The target was a NUDIX domain-containing protein from Pontibacillus.

Target sequence: MFYKEYREEGEHERHLPIRHRKAVRGVIWDAGKILLVYTNQGIYTFPGGGVEAGESDEEGVIREVAEETGYVNCLVHEKIGEVVESNTDHKNPGMVFEMISHYYNCELKNNDQIPLQLEGYERAEEYDPRWVTLEEAIEQNEAARGYGEARWLRRETYVLRELQKQLQQEGSR

Starting binder sequence: MSFEDLSEEEQLEELEELVKTYGALKRAFDAKDDEFDGKGESVFSPGEREEIEEVLDEIRELLIYRRDYLHQDR

Backbone model:
Amino acid sequence: MFYKEYREEGEHERHLPIRHRKAVRGVIWDAGKILLVYTNQGIYTFPGGGVEAGESDEEGVIREVAEETGYVNCLVHEKIGEVVESNTDHKNPGMVFEMISHYYNCELKNNDQIPLQLEGYERAEEYDPRWVTLEEAIEQNEAARGYGEARWLRRETYVLRELQKQLQQEGSR
Amino acid sequence: MSFEDLSEEEQLEELEELVKTYGALKRAFDAKDDEFDGKGESVFSPGEREEIEEVLDEIRELLIYRRDYLHQDR
Repeated sequence: MFYKEYREEGEHERHLPIRHRKAVRGVIWDAGKILLVYTNQGIYTFPGGGVEAGESDEEGVIREVAEETGYVNCLVHEKIGEVVESNTDHKNPGMVFEMISHYYNCELKNNDQIPLQLEGYERAEEYDPRWVTLEEAIEQNEAARGYGEARWLRRETYVLRELQKQLQQEGSR
Repeated sequence: MSFEDLSEEEQLEELEELVKTYGALKRAFDAKDDEFDGKGESVFSPGEREEIEEVLDEIRELLIYRRDYLHQDR
């Protein structure tokens, strides 16, 4: 299980109240490829997003996978890692914003698909669900112009590389 | 009126429109950049390509700022 923190606030700000966001994200394999979302910004991300009120982590993963990839028969298994991201909350001065992304191992029971259910800027990003190798996704993300400037690209690429390490360790057994 | 002075609904609408604009410009640029002249070279000179990429980067930087301001990270 991987764990990483990206904390951008200064040490003097660590006493401030925290506004929390929990996100859940699915890691779905088929035949050596992983299901990712390709955006018009030229990058791959895991399907996922914020958990809604009254929703469990499992329910959140299932919903987000369906909305962003169209696959409606996702089984959620164990959590495989977490990434914490925090920074000064621009919307609420005097607070720190903190998001924890929880990554779950998942499985599709079948390949039934519906049209994507995207809202607002997600539609404009032209989400394109793709089955790709970790290598292809890592190469694409690391080559993207502005790679080090987008927090989510840094997070997602870290996770792709952690998954790659895990496969290499399993293969070396 | 600055982005920060807008209502949250207005901020989300402006973010969506900016992403749409970026997507359209990126598609137009990529389509034209894949064209070649009669010598098998891109129709853009290196200087033209760099200028267009800089504009696209400026728009993307604004997208990143606005999305972070709204805490709409994926």

All structures and changes in binding described here were predicted by computation, and none was observed experimentally.

## Design 1: position 15

Leu15, in the binder's first helix, only grazed the target's Tyr121 and was changed to Val. The edit was computed to be unfavorable, and the starting design remained the parent. No reliable pose emerged, so any explanation is tentative, but the shorter valine may have been unable to reach the tyrosine ring.

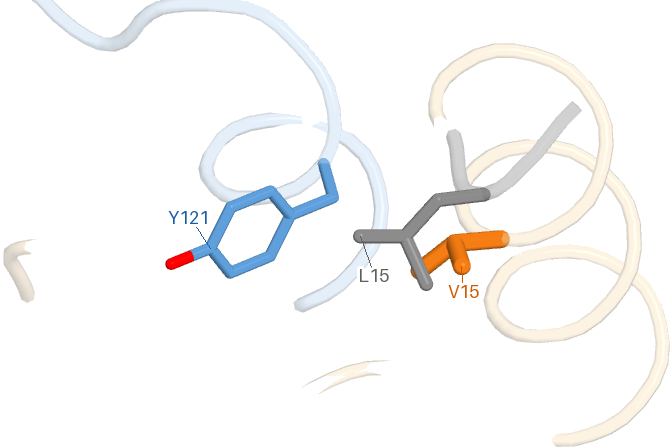
Leu15 to Val beside Tyr121, with the old side chain in gray, the new one in orange and target residues in blue. These views use one predicted model apiece and draw its polar contacts as dashes; the text goes by what most predictions agree on, which may be fewer bonds.

## Design 2: positions 64 and 74

Two binder edits were combined, Ile64 to Met in the second helix and Arg74 to Asn at the C-terminus. Ile64 had rested against the target's Glu149 and Ala150, while Arg74 had formed a salt bridge to target Glu68 and hydrogen bonds to Arg25, Gly48, Tyr127 and Arg155.

Predicted affinity increased, and this design became the parent. Met64 lay against target Ile43 and Gly146, whereas Asn74 made only a backbone hydrogen bond to target Arg21. A better fit of the flexible methionine may have outweighed the lost polar contacts, although the edits were not tested separately.

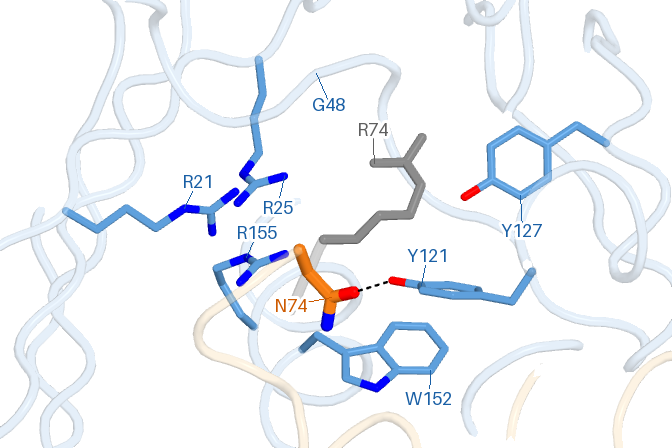
Arg74 to Asn, with target residues including Arg21, Arg25, Gly48, Tyr127 and Arg155.

## Design 3: positions 12 and 15

In the binder's first helix, Leu12 was changed to Met and Leu15 to Glu. Leu12 had no stable contact with the target, but Leu15 now packed against its Tyr121.

The pair was computed to be unfavorable and was dropped. Neither new residue held a steady contact, and binder Glu16 also lost touch with the tyrosine. A carboxylate at position 15 was probably a poor substitute for a hydrophobic group beside an aromatic ring.

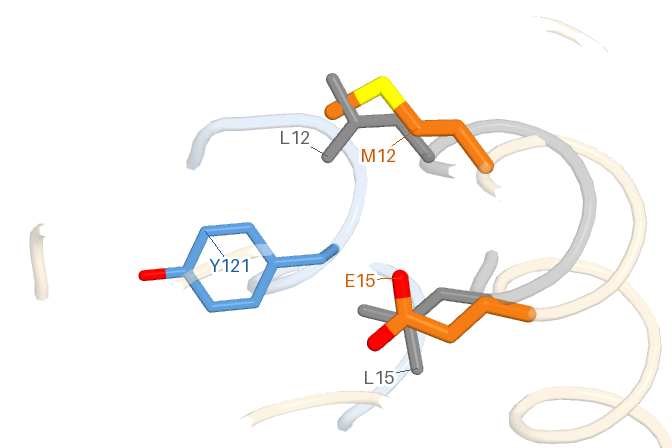
Leu15 to Glu and Leu12 to Met, with target Tyr121.

## Design 4: positions 16 and 67

The binder's edits were Glu16 to Leu and Arg67 to Trp. Glu16 had lain against target Gly120 and Tyr121. Arg67, in the second helix, had packed on target Tyr121 and Trp152 and formed a salt bridge with Glu125.

Predicted affinity decreased sharply, and the parent was kept. The variant could not be placed with confidence. Tryptophan cannot reproduce arginine's pairing of a slender aliphatic stem with a charged tip, which may explain the loss, though Leu16 could also have contributed.

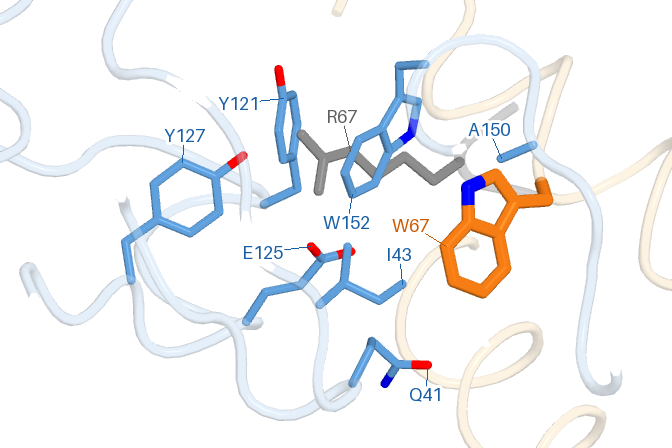
Arg67 to Trp, with target residues including Tyr121, Glu125 and Trp152.

## Design 5: positions 58 and 64

Along the binder's second helix, Glu58 was changed to Asp and Met64 to Phe. The glutamate had only brushed target Arg145, and the methionine had contacted target Ile43 and Gly146.

These edits were computed to be favorable, and both passed into the new parent. Asp58 formed a salt bridge with Arg145, while Phe64 settled among the target's Gln41, Ala144, Ala150, Trp152 and Leu153. The ring appeared to fill this largely hydrophobic pocket more completely than methionine, but the salt bridge may share the credit.

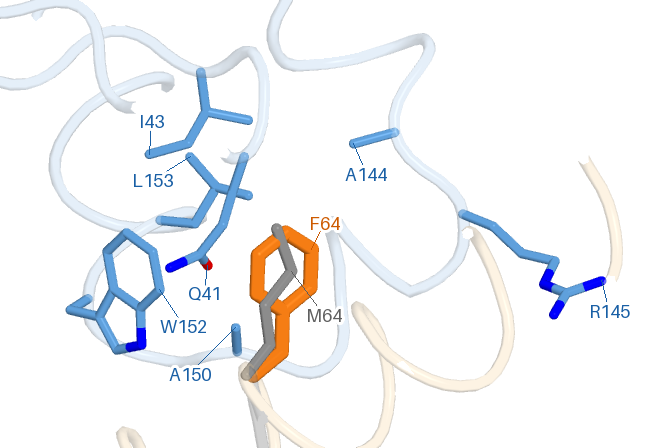
Met64 to Phe among target residues including Gln41, Ala144, Ala150, Trp152 and Leu153.

## Design 6: positions 19 and 57

Binder Val19, which sat against target Ala124 and Glu125, was changed to Met, and binder Asp57, which touched target Arg145, to Leu. Predicted affinity decreased, so neither edit was retained.

Met19 extended its contacts to target Gln41 and Tyr121, and Leu57 still touched Arg145. However, binder Leu63 lost target Gln41, and Phe64 lost target Ala144. The larger methionine may have displaced the second helix, and removing an acid beside an arginine may have added to the cost.

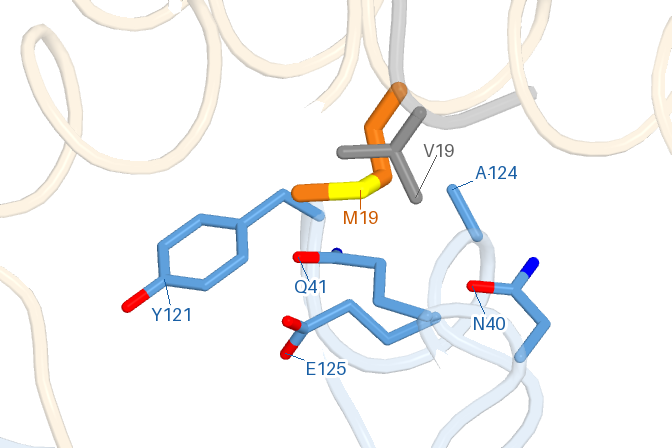
Val19 to Met, with target Asn40, Gln41, Tyr121, Ala124 and Glu125.

## Design 7: positions 19 and 67

This design combined Val19 to Leu with Arg67 to Val. In the parent, the binder's Val19 packed on target Ala124 and Glu125, and its Arg67 bridged to that same glutamate while lying against Tyr121 and Trp152.

The combination was computed to be strongly unfavorable and was discarded. No dependable pose was obtained. Since design 4 had also removed Arg67, loss of its charge and reach was the likeliest cause, although crowding by Leu19 could not be excluded.

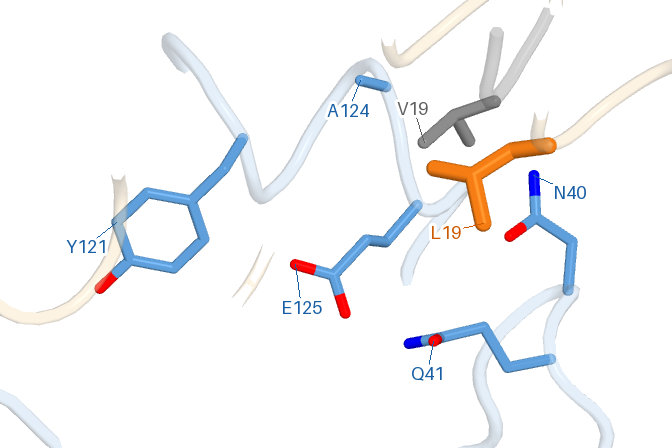
Val19 to Leu, with target Asn40, Gln41, Tyr121, Ala124 and Glu125.

## Design 8: positions 15, 25 and 74

The binder received three edits: Leu15 to Phe, Leu25 to Ala and Asn74 to Arg. Leu15 had packed on target Tyr121, Leu25 had no steady partner, and Asn74 had scarcely reached target Arg21 and Arg25.

With all three, predicted affinity increased, and the design replaced the parent. Phe15 contacted target Tyr121 and Glu125, while Ala25 made no stable contact. The restored Arg74 also lay against Tyr121, and its backbone hydrogen-bonded to target Arg21. Closer enclosure of the tyrosine plausibly helped, though no single edit could be credited.

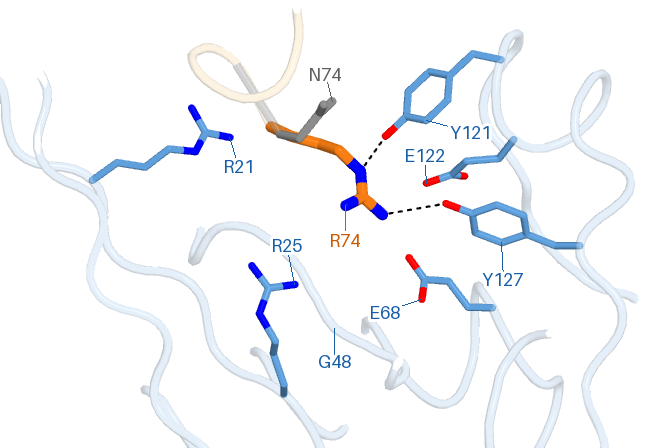
Asn74 to Arg, with target residues including Arg21, Arg25, Glu68, Tyr121 and Glu122.

## Design 9: position 72

Gln72, in the binder's C-terminal tail, rested on target His90 and Phe97 and was changed to Pro. Predicted affinity was essentially unchanged, and the parent stood.

Pro72 packed on target Tyr121 instead. Binder Leu70 gained a backbone hydrogen bond to target Lys91, while binder Asp73 lost its salt bridge to that lysine. The tail seemed to exchange one set of contacts for another of similar value.

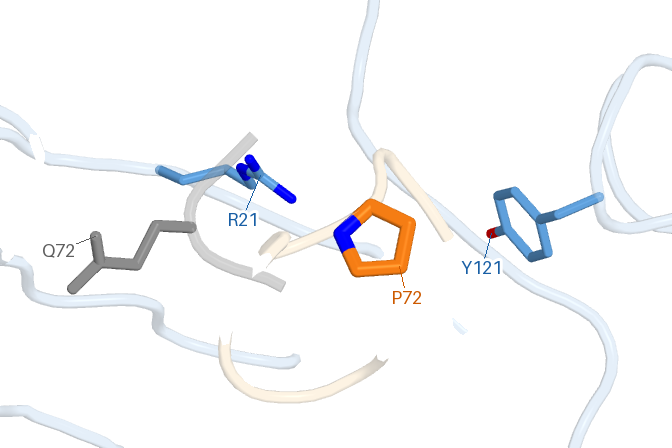
Gln72 to Pro, with the old binder laid onto the new pose and target Arg21 and Tyr121 drawn.

## Design 10: positions 15 and 64

Two binder aromatics were edited, Phe15 to Leu and Phe64 to Gln. The first had contacted target Tyr121 and Glu125, and the second had occupied the pocket around target Trp152 and Leu153.

A large decrease in predicted affinity followed, and the parent was retained. The model found no convincing pose. Because Leu15 had been compatible with earlier parents, the more probable cause was the polar glutamine, which would be costly to bury in a hydrophobic pocket.

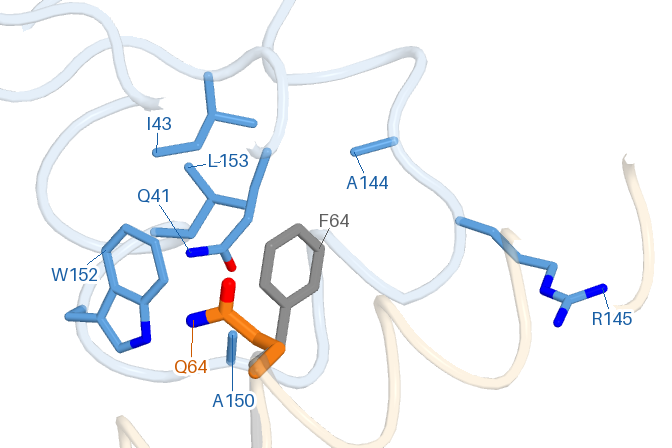
Phe64 to Gln, with the variant laid onto the earlier design's pose among target residues including Ala150, Trp152 and Leu153.

## Design 11: positions 16, 54 and 68

The binder's edits were Glu16 to Ile, Glu54 to Asp and Asp68 to Gln. Glu16 had contacted target Gly120, Tyr121 and Ala124, and Glu54 had formed a salt bridge with target Arg145. Asp68 had packed along target Ala150 to Trp152, hydrogen-bonding to the Arg151 backbone.

The set was computed to be about neutral and was not adopted. Ile16 still covered Gly120 and Tyr121, Asp54 made a backbone hydrogen bond with Arg145, and Gln68 preserved the bond to Arg151. These similar contacts suggested tolerant positions, although opposing effects might have cancelled.

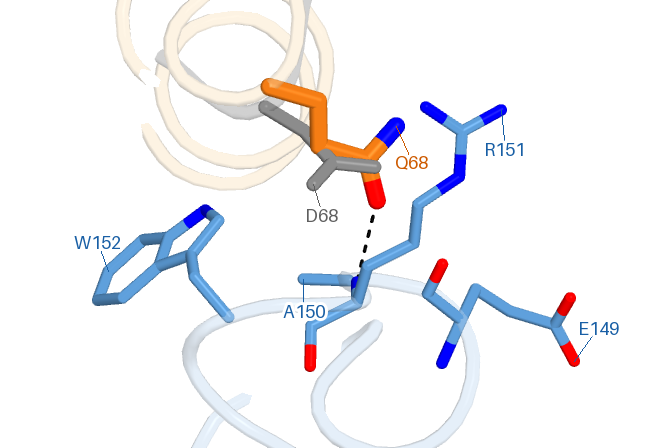
Asp68 to Gln, with target Glu149, Ala150, Arg151 and Trp152.

## Design 12: positions 19, 61 and 63

Binder Val19 was changed to Ala, Glu61 to Gln and Leu63 to Gly. Val19 had touched target Ala124 and Glu125, Glu61 had formed a salt bridge with target Arg145, and Leu63 had packed on target Gln41.

Predicted affinity barely moved, leaving the parent in place. Ala19 kept Ala124 and made backbone hydrogen bonds with target Asn40 and Gln41. Gln61 hydrogen-bonded to Arg145, and Gly63 had no steady contact. The smaller side chains may have allowed a closer approach that offset the lost packing.

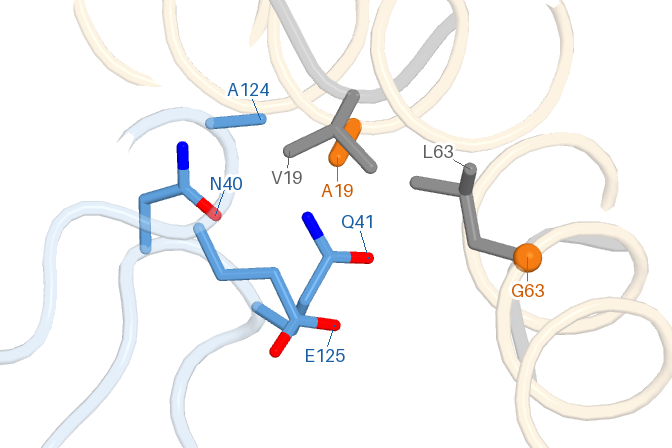
Val19 to Ala and Leu63 to Gly, with target Asn40, Gln41, Ala124 and Glu125.

## Design 13: position 64

Binder Phe64, seated among target Gln41, Ala144, Ala150, Trp152 and Leu153, was changed to His. This edit alone was computed to be highly unfavorable and was not kept.

His64 hydrogen-bonded to Gln41 and still touched Ala150 and Trp152, but no longer reached Ala144 or Leu153. A smaller, polar ring apparently could not replace the hydrophobic bulk of phenylalanine, even with an added hydrogen bond.

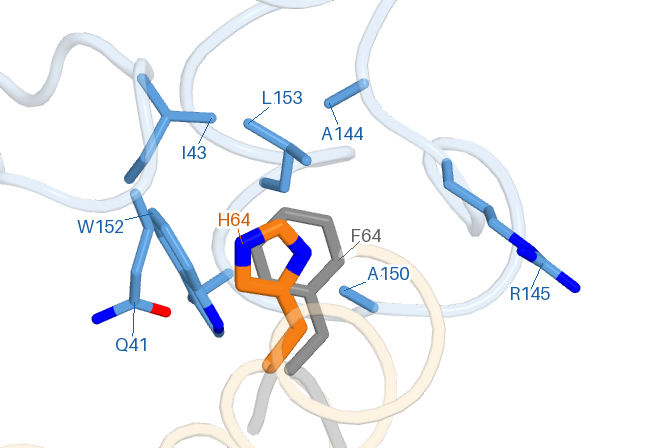
Phe64 to His among target residues including Gln41, Ala144, Ala150, Trp152 and Leu153.

## Design 14: position 12

Binder Leu12, which made only marginal contact with target Tyr121, was changed to Glu. Predicted affinity increased, and the variant became the parent.

Glu12 had no steady partner on the target, so its own contacts did not explain the gain. The differences lay in the binder's tail region, where Leu70, Gln72 and Asp73 gained contacts with target Lys91, Asp89 and Arg21, respectively. Asp73 also gave up Lys91, and Arg74 lost its bond to Arg21.

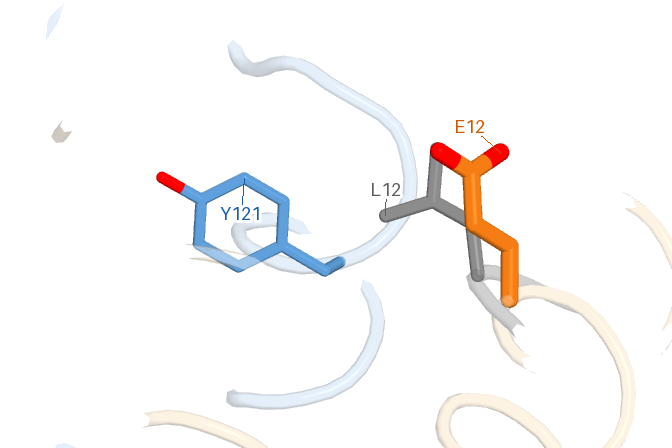
Leu12 to Glu, with target Tyr121.

## Design 15: positions 60 and 61

Binder Arg60 was changed to Thr and its neighbor Glu61 to Asp. Arg60 had packed on target Gln41 and Ala144 and hydrogen-bonded to the Gln41 backbone, while Glu61 had paired with target Arg145.

The shorter residues were computed to be unfavorable, and the parent was kept. Thr60 touched only Arg145, and Asp61 lay near the like-charged target Glu149. The salt bridges to Arg145 shifted from binder Glu54 and Asp58 to Glu53 and Asp57. Lost reach and charge repulsion probably combined to reposition the helix.

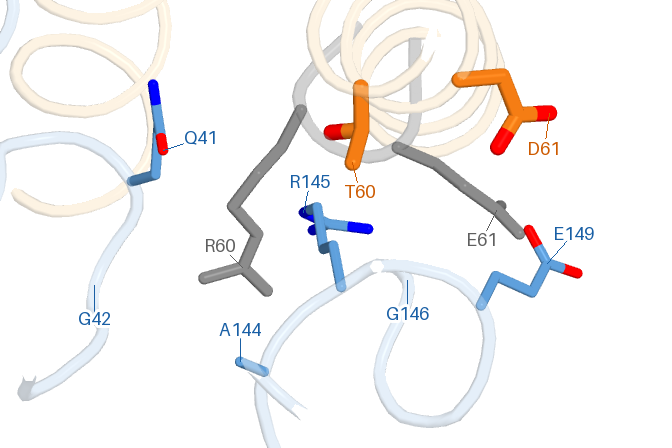
Arg60 to Thr and Glu61 to Asp, with target residues including Gln41, Ala144, Arg145 and Glu149.

## Design 16: position 73

Binder Asp73, which packed on target Arg21 and Phe97 and made a backbone hydrogen bond to Arg21, was changed to Glu. Predicted affinity decreased, and the edit was set aside.

Glu73 formed a salt bridge with target Lys91 instead, while binder Tyr69 and Leu70 lost their backbone hydrogen bonds to target His90 and Lys91. The longer side chain may have drawn the tail into a less favorable arrangement.

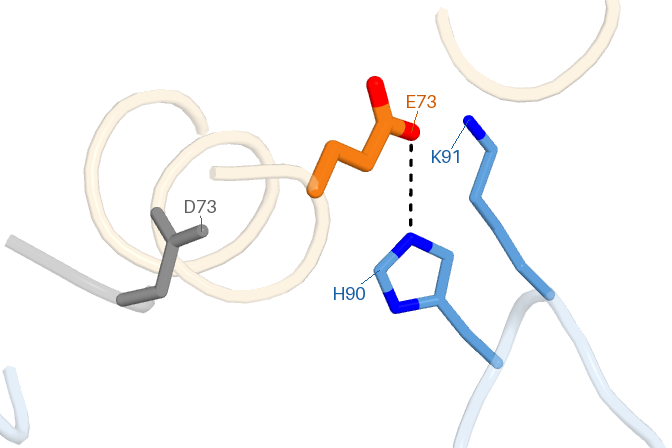
Asp73 to Glu, with the old binder laid onto the new pose and target His90 and Lys91 drawn.

## What the predictions favored

Design 14 was the best overall, with a confidently modelled interface and a predicted affinity far above that of the starting binder. Its net edits were Leu12 to Glu, Leu15 to Phe, Leu25 to Ala, Glu58 to Asp and Ile64 to Phe.

Final binder sequence: MSFEDLSEEEQEEEFEELVKTYGAAKRAFDAKDDEFDGKGESVFSPGEREEIEEVLDDIRELLFYRRDYLHQDR

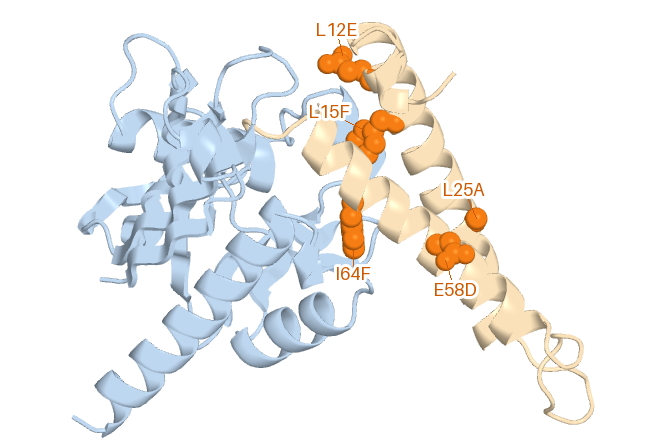
The final complex, with the target in pale blue, the binder in pale orange and side chains that differ from the start as orange spheres.

The predictions most clearly favored a large, nonpolar ring at binder position 64, filling the target pocket formed by Ala144, Ala150, Trp152 and Leu153. They also favored a bulky hydrophobic residue at 15 against target Tyr121 and, on evidence from combined edits only, arginine at 67 to pair with target Glu125 and a small residue at 19.

At the periphery, the preferred binder had acids at 54, 58 and 61 around target Arg145, and a long side chain at 60 reaching target Gln41. In the tail, aspartate was preferred to glutamate at 73, and the final Arg74 paired with target Glu68 and Glu122, although an earlier design had improved without it. Glutamate at 12 helped for reasons that remained unclear. The changes to avoid, according to the predictions, were polar residues at 64, a short or charged residue at 15 and, less certainly, replacement of Arg67, added bulk at 19 and shortening of 60 and 61 together.